The target was the Colicin-E1 immunity protein of Escherichia coli.

Target sequence: MSLRYYIKNILFGLYCTLIYIYLITKNSEGYYFLVSDKMLYAIVISTILCPYSKYAIEYIAFNFIKKDFFERRKNLNNAPVAKLNLFMLYNLLCLVLAIPFGLLGLFISIKNN

Starting minibinder: PPEEEAKEAEKMLEMNLKIIRKLAKKIDKKIDKKMKKNPDDEKVQKEMKRIRRIVKDIVEIAEKIAAHPSPAYLVHITALIALLALKLLYLKFQ

In silico complex, binder last:
């Protein structure tokens, strides 16, 4: 796993983290509540692991899904709207499931070192 | 025909907005039920207000997408939906 791949794939999680910090501070909830907010820690951990979750999903797809399946998805993805929706869905799922798949991606990345 | 494609895209955006508003209304009802069930729990009150704010922001961006579609708005609404999903999962695992 390269540094370029990691930086490219962490941006969505960073954006989500910044939005959450904005929402907390906008309501004048104070610095103390920000530091003690368990949800913020969950988002930060998920952001850090998000590139590894993407790596794990792509690794599984290349190792266990045959060329025929990818060719069928290419034909479906020739529709521009469907392609954009799948990209957004992929980013959403990778961030939401970042903890379990991110840990798997870390293991895969270490093993393939 | 470009006019026909523009009409179909407009109908799709309006349908998406109606769906988002309907889901937001359902989530709002569940928020009200949870807050009523736990009126003295300050943590529950605070967490439900945060979820309500995220849902409100999602509806606002969906309205902007319907009026002026933009890749930036699509990224923003996707981020808000991801935050909502993470918030709901966090509450479920408490």

All structures were computed models, and the effects on binding were predicted from them, not measured.

The first mutant put isoleucine in place of Thr78 and phenylalanine in place of Tyr90, in binder helix 3. Thr78 had rested on target Phe12, Met88 and Leu92, and Tyr90 on target Lys38 and Met39. This variant was predicted to engage the target about as strongly as the starting design, which was kept. Phe90 met target Met39, Ala42 and Ile99. Ile78 retained threonine's partners, suggesting that this hydrophobic patch accepted either β-branched side chain.

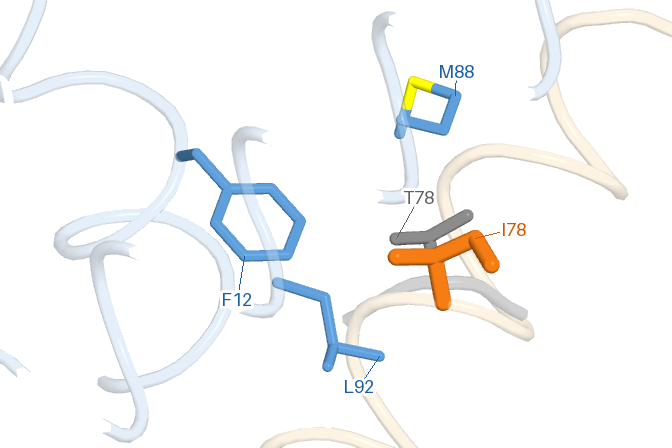
Isoleucine (orange) in place of binder Thr78 (gray), with target Phe12, Met88 and Leu92 (blue). The close-ups each come from a single predicted structure, whose polar contacts are dashed; some don't hold up in repeat predictions, and the text doesn't count them.

Next came tryptophan in place of binder Ala79, which faced target Phe12 and Tyr15, and tyrosine in place of Ile81, which faced target Leu92. As modeled, the pair appeared to impair binding and was dropped. Neither ring could be placed reliably, so crowding was only a plausible explanation.

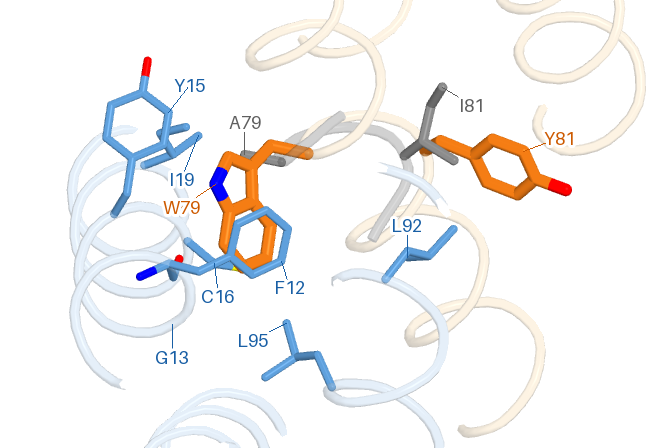
Tryptophan and tyrosine in place of binder Ala79 and Ile81, with target Phe12, Tyr15 and Leu92.

Phenylalanine in place of binder Tyr90, which lay against target Lys38 and Met39, was then tried alone. The edit slightly favored predicted binding, giving the best design so far. The ring kept both partners, so the hydroxyl seemed dispensable.

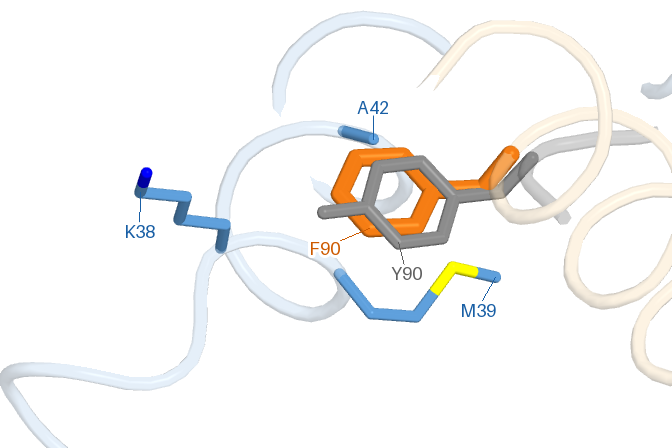
Phenylalanine in place of binder Tyr90, with target Lys38, Met39 and Ala42.

Another mutant had tyrosine in place of Arg53, a helix 2 residue near the like-charged target Lys26, and tryptophan in place of Leu89, which grazed target Val96. It was predicted to bind less strongly than the best design so far and was discarded. Tyr53 met target Asn27 and Trp89 leaned on Val96, but binder Ile54 lost target Leu23, and binder Leu86 lost target Leu95 and Val96. The larger rings may have displaced existing hydrophobic packing.

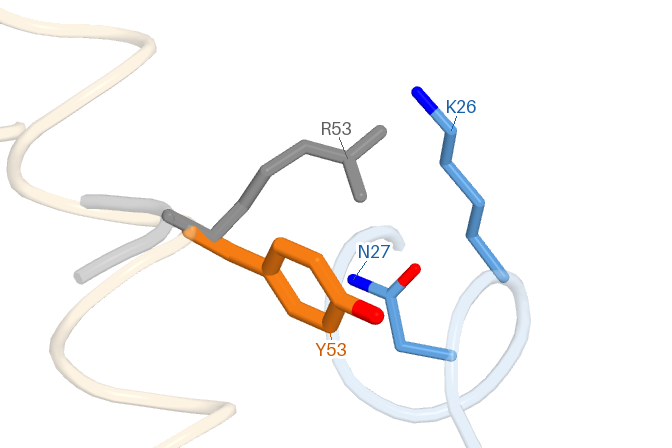
Tyrosine in place of binder Arg53, with target Lys26 and Asn27.

Glutamate in place of binder Arg53, near target Lys26, was paired with valine in place of His76, which hydrogen-bonded to target Tyr15 and touched Ile19. In the model these edits greatly enhanced binding, and both were kept. Glu53 only brushed target Asn27, and Val76 target Tyr15. However, binder helix 1 joined the interface, with Glu5 on target Val81 and Glu8 on target Ala79 and Val81. That broader footprint may have explained the gain, though neither edit could be credited alone.

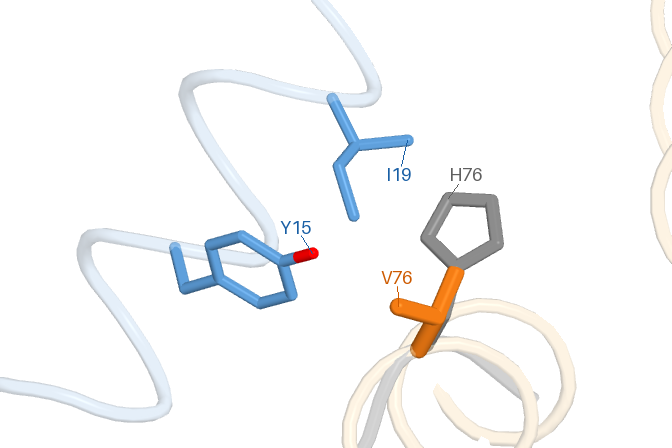
Valine in place of binder His76, with target Tyr15 and Ile19.

Arginine then returned in place of binder Glu53, which skimmed target Asn27, alongside isoleucine in place of Leu74, which sat on target Leu84 and Asn85. Applied to the best design so far, the pair slightly favored predicted binding and was carried forward. Arg53 now hydrogen-bonded to the backbone of target Asn27, Ile74 additionally reached target Met88, and binder Glu8 bonded to the backbone of target Val81. Any of these could have contributed, and a negative charge at position 53 seemed unnecessary.

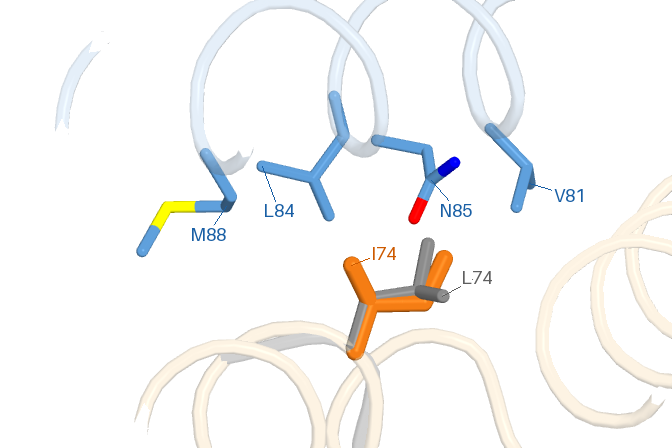
Isoleucine in place of binder Leu74, with target Leu84, Asn85 and Met88.

Early in binder helix 3, glutamate went in place of Pro71, which touched target Val81, and tryptophan in place of Val75, which touched target Tyr15 and Met88. This mutant was predicted to engage the target less strongly and was set aside. Glu71 added target Leu84, but Trp75 lost Tyr15, and binder Glu8 lost its backbone bond to Val81. The indole may have fitted poorly where compact valine had bridged two residues, though the glutamate could also have been responsible.

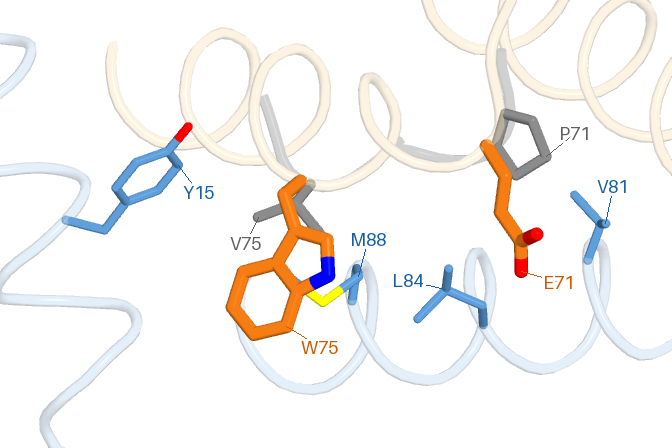
Glutamate and tryptophan in place of binder Pro71 and Val75, with target Tyr15, Val81, Leu84 and Met88.

Serine was tried in place of binder Arg53, which had bonded to the backbone of target Asn27. Modeled binding appeared essentially unaffected, and arginine stayed. Serine also hydrogen-bonded to Asn27, suggesting that neither length nor positive charge was needed here.

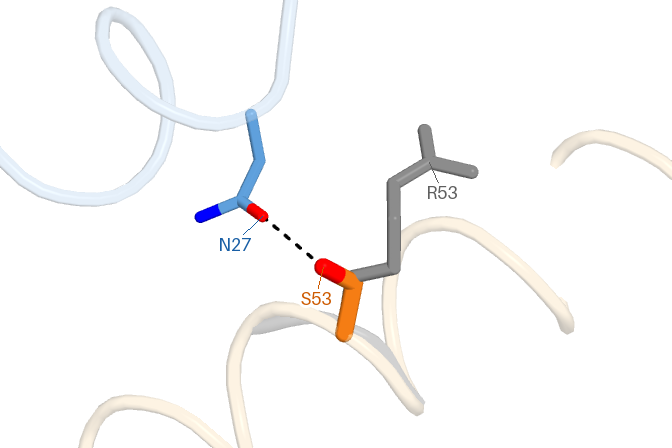
Serine in place of binder Arg53, with target Asn27.

The next mutant carried proline in place of Val76, which grazed target Tyr15, and alanine in place of Lys87, which rested on target Met39. Together they favored predicted binding, and this became the best design so far. Both positions kept their contacts, while binder Glu8 gained target Ala82 and binder Ile54 traded target Asn27 for Tyr20. A salt bridge between binder Asp57 and target Lys26 was lost. The helices may have settled differently, but the local contacts did not explain the gain.

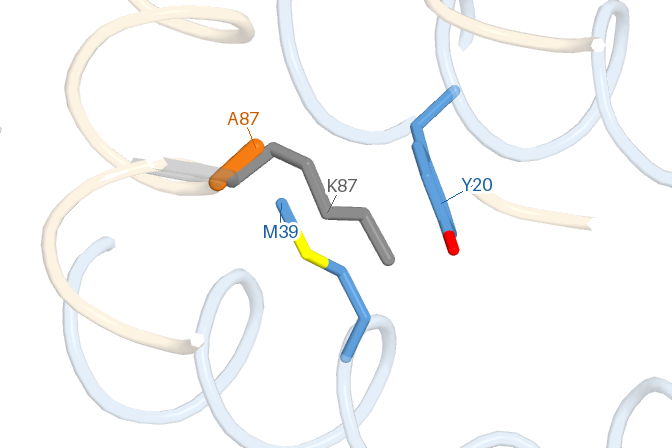
Alanine in place of binder Lys87, with target Tyr20 and Met39.

Two reversions followed: leucine in place of binder Ile74, which contacted target Val81, Leu84 and Asn85, and tyrosine in place of Phe90, which contacted target Lys38 and Met39. This variant was predicted to bind about as strongly as the best design so far and was not adopted. Tyr90 kept the same partners, and Leu74 lost Val81. Binder Met12 picked up that contact, perhaps compensating.

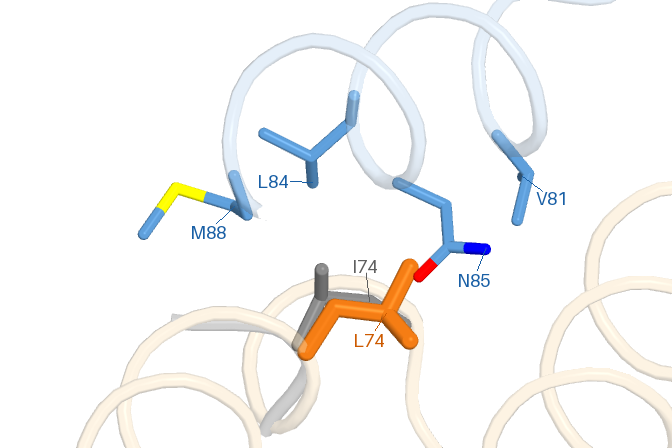
Leucine in place of binder Ile74, with target Val81, Leu84 and Asn85.

Tyrosine in place of binder Phe90, still against target Lys38 and Met39, was also modeled alone. It appeared to leave predicted binding unaffected, so phenylalanine remained. The ring's contacts were unchanged, suggesting that the earlier preference for phenylalanine was marginal or depended on context.

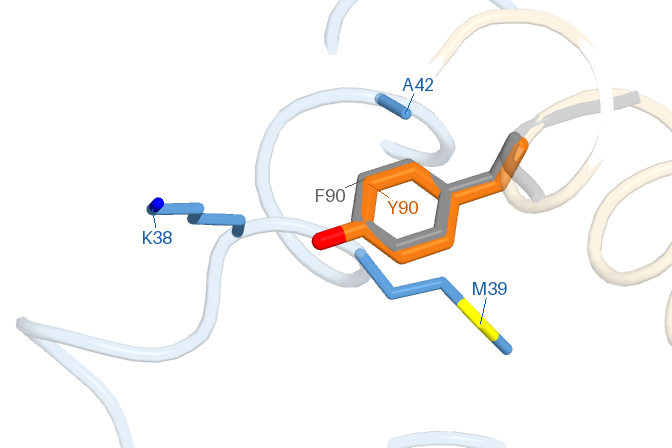
Tyrosine in place of binder Phe90, with target Lys38, Met39 and Ala42.

Midway along binder helix 3, tyrosine went in place of Leu83, which nestled against target Cys16, Ile19 and Tyr20. The edit disfavored predicted binding and was dropped. Tyr83 kept Tyr20 but exchanged the other two for target Met39 and Ile43, and binder Ile54 lost Tyr20. The longer, more polar ring probably could not occupy leucine's hydrophobic niche.

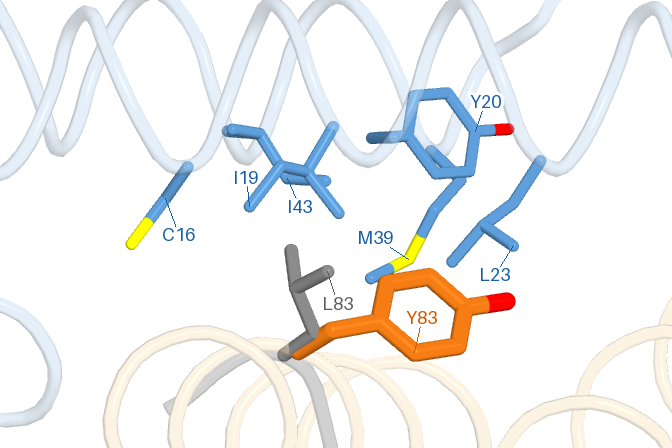
Tyrosine in place of binder Leu83, with target Cys16, Ile19, Tyr20, Met39 and Ile43.

Another mutant combined valine in place of Glu8 with asparagine in place of Arg53. Glu8 had touched target Ala79, Val81 and Ala82, hydrogen-bonding to the backbone of the latter two, while Arg53 lay on target Asn27. It was predicted to engage the target about as strongly as the best design so far, which stood. Val8 touched only Val81, and Asn53 scarcely reached Asn27. Binder Glu5 took up a backbone bond to Val81, possibly offsetting the losses.

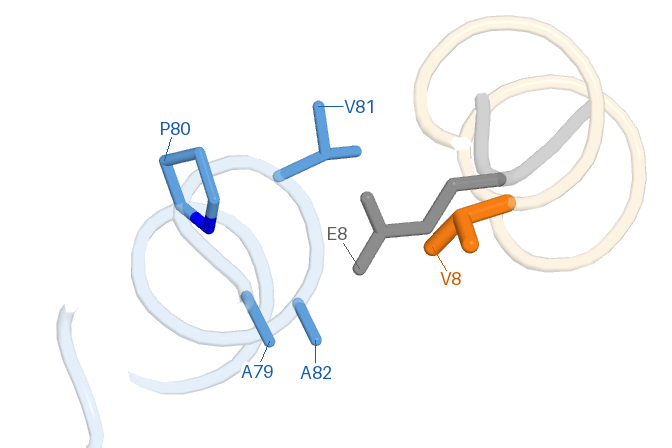
Valine in place of binder Glu8, with target Ala79, Pro80, Val81 and Ala82.

Tyrosine in place of binder Arg50, which brushed target Phe33 and Asp37, came with isoleucine in place of binder Ala79, which faced target Phe12 and Tyr15. In the model the pair appeared to impair binding, and neither was kept. Tyr50 bonded to target Asp37 and touched Ile24, Asn27, Ser28 and Phe33. Ile79 traded target Tyr15 for Cys16 and Ile19, while binder Ile74 lost target Val81 and binder Ala87 lost target Met39. Bulk at position 79 may have shifted helix 3, consistent with the earlier tryptophan there, although neither edit was isolated.

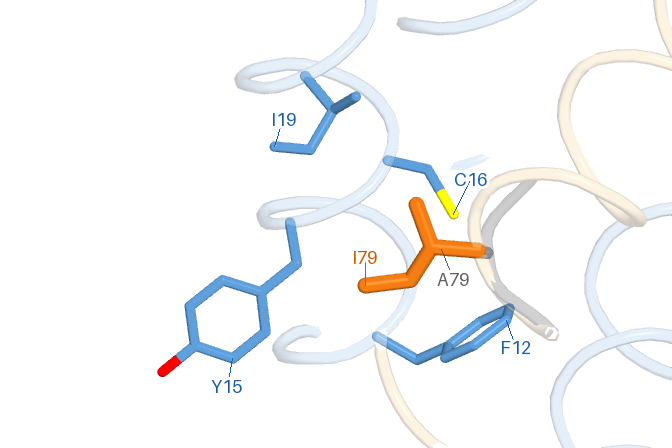
Isoleucine in place of binder Ala79, with target Phe12, Tyr15, Cys16 and Ile19.

Histidine in place of binder Pro76, which skimmed target Tyr15, was paired with isoleucine in place of Thr78, which rested on target Met88. The edits were predicted to be binding-neutral and were not retained. His76 bonded to Tyr15 and touched target Ile19, and Ile78 added target Phe12, Leu89 and Leu92. The contacts did not explain why this fuller packing brought no gain.

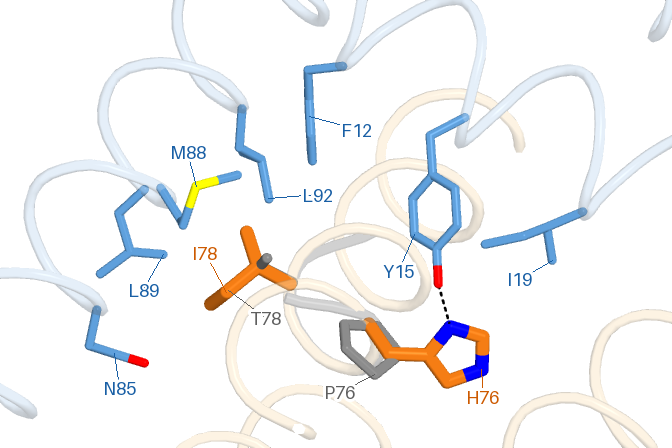
Histidine and isoleucine in place of binder Pro76 and Thr78, with target Phe12, Tyr15, Ile19, Met88 and Leu92.

The best design overall had isoleucine in place of Leu74, proline in place of His76, alanine in place of Lys87 and phenylalanine in place of Tyr90. It was predicted to bind far better than the starting design, through a confidently modeled interface.

Final minibinder: PPEEEAKEAEKMLEMNLKIIRKLAKKIDKKIDKKMKKNPDDEKVQKEMKRIRRIVKDIVEIAEKIAAHPSPAYIVPITALIALLALALLFLKFQ

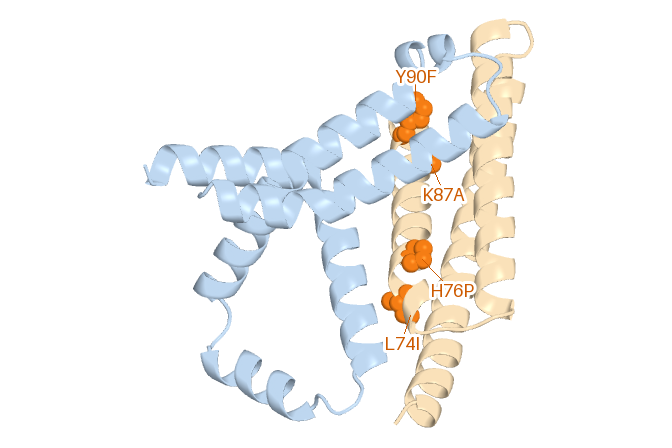
The final complex, with the target pale blue, the binder pale orange and side chains differing from the start as orange spheres.

The predictions favored a largely hydrophobic helix 3, with compact Val75 and small Ala79 against target Tyr15, Leu83 against target Cys16, Ile19 and Tyr20, isoleucine or leucine at 74, and either phenylalanine or tyrosine at 90. Binder Ile54 extended this surface over target Tyr20, Leu23 and Ile24, and helix 1 glutamates reached the backbone around target Val81. Binder Pro76 and Ala87 were favored as a pair, while position 53 tolerated several polar side chains and 78 took threonine or isoleucine. The predictions argued against added bulk at binder position 83 and, less certainly because the edits were paired, at 75, 79, 81 and 89.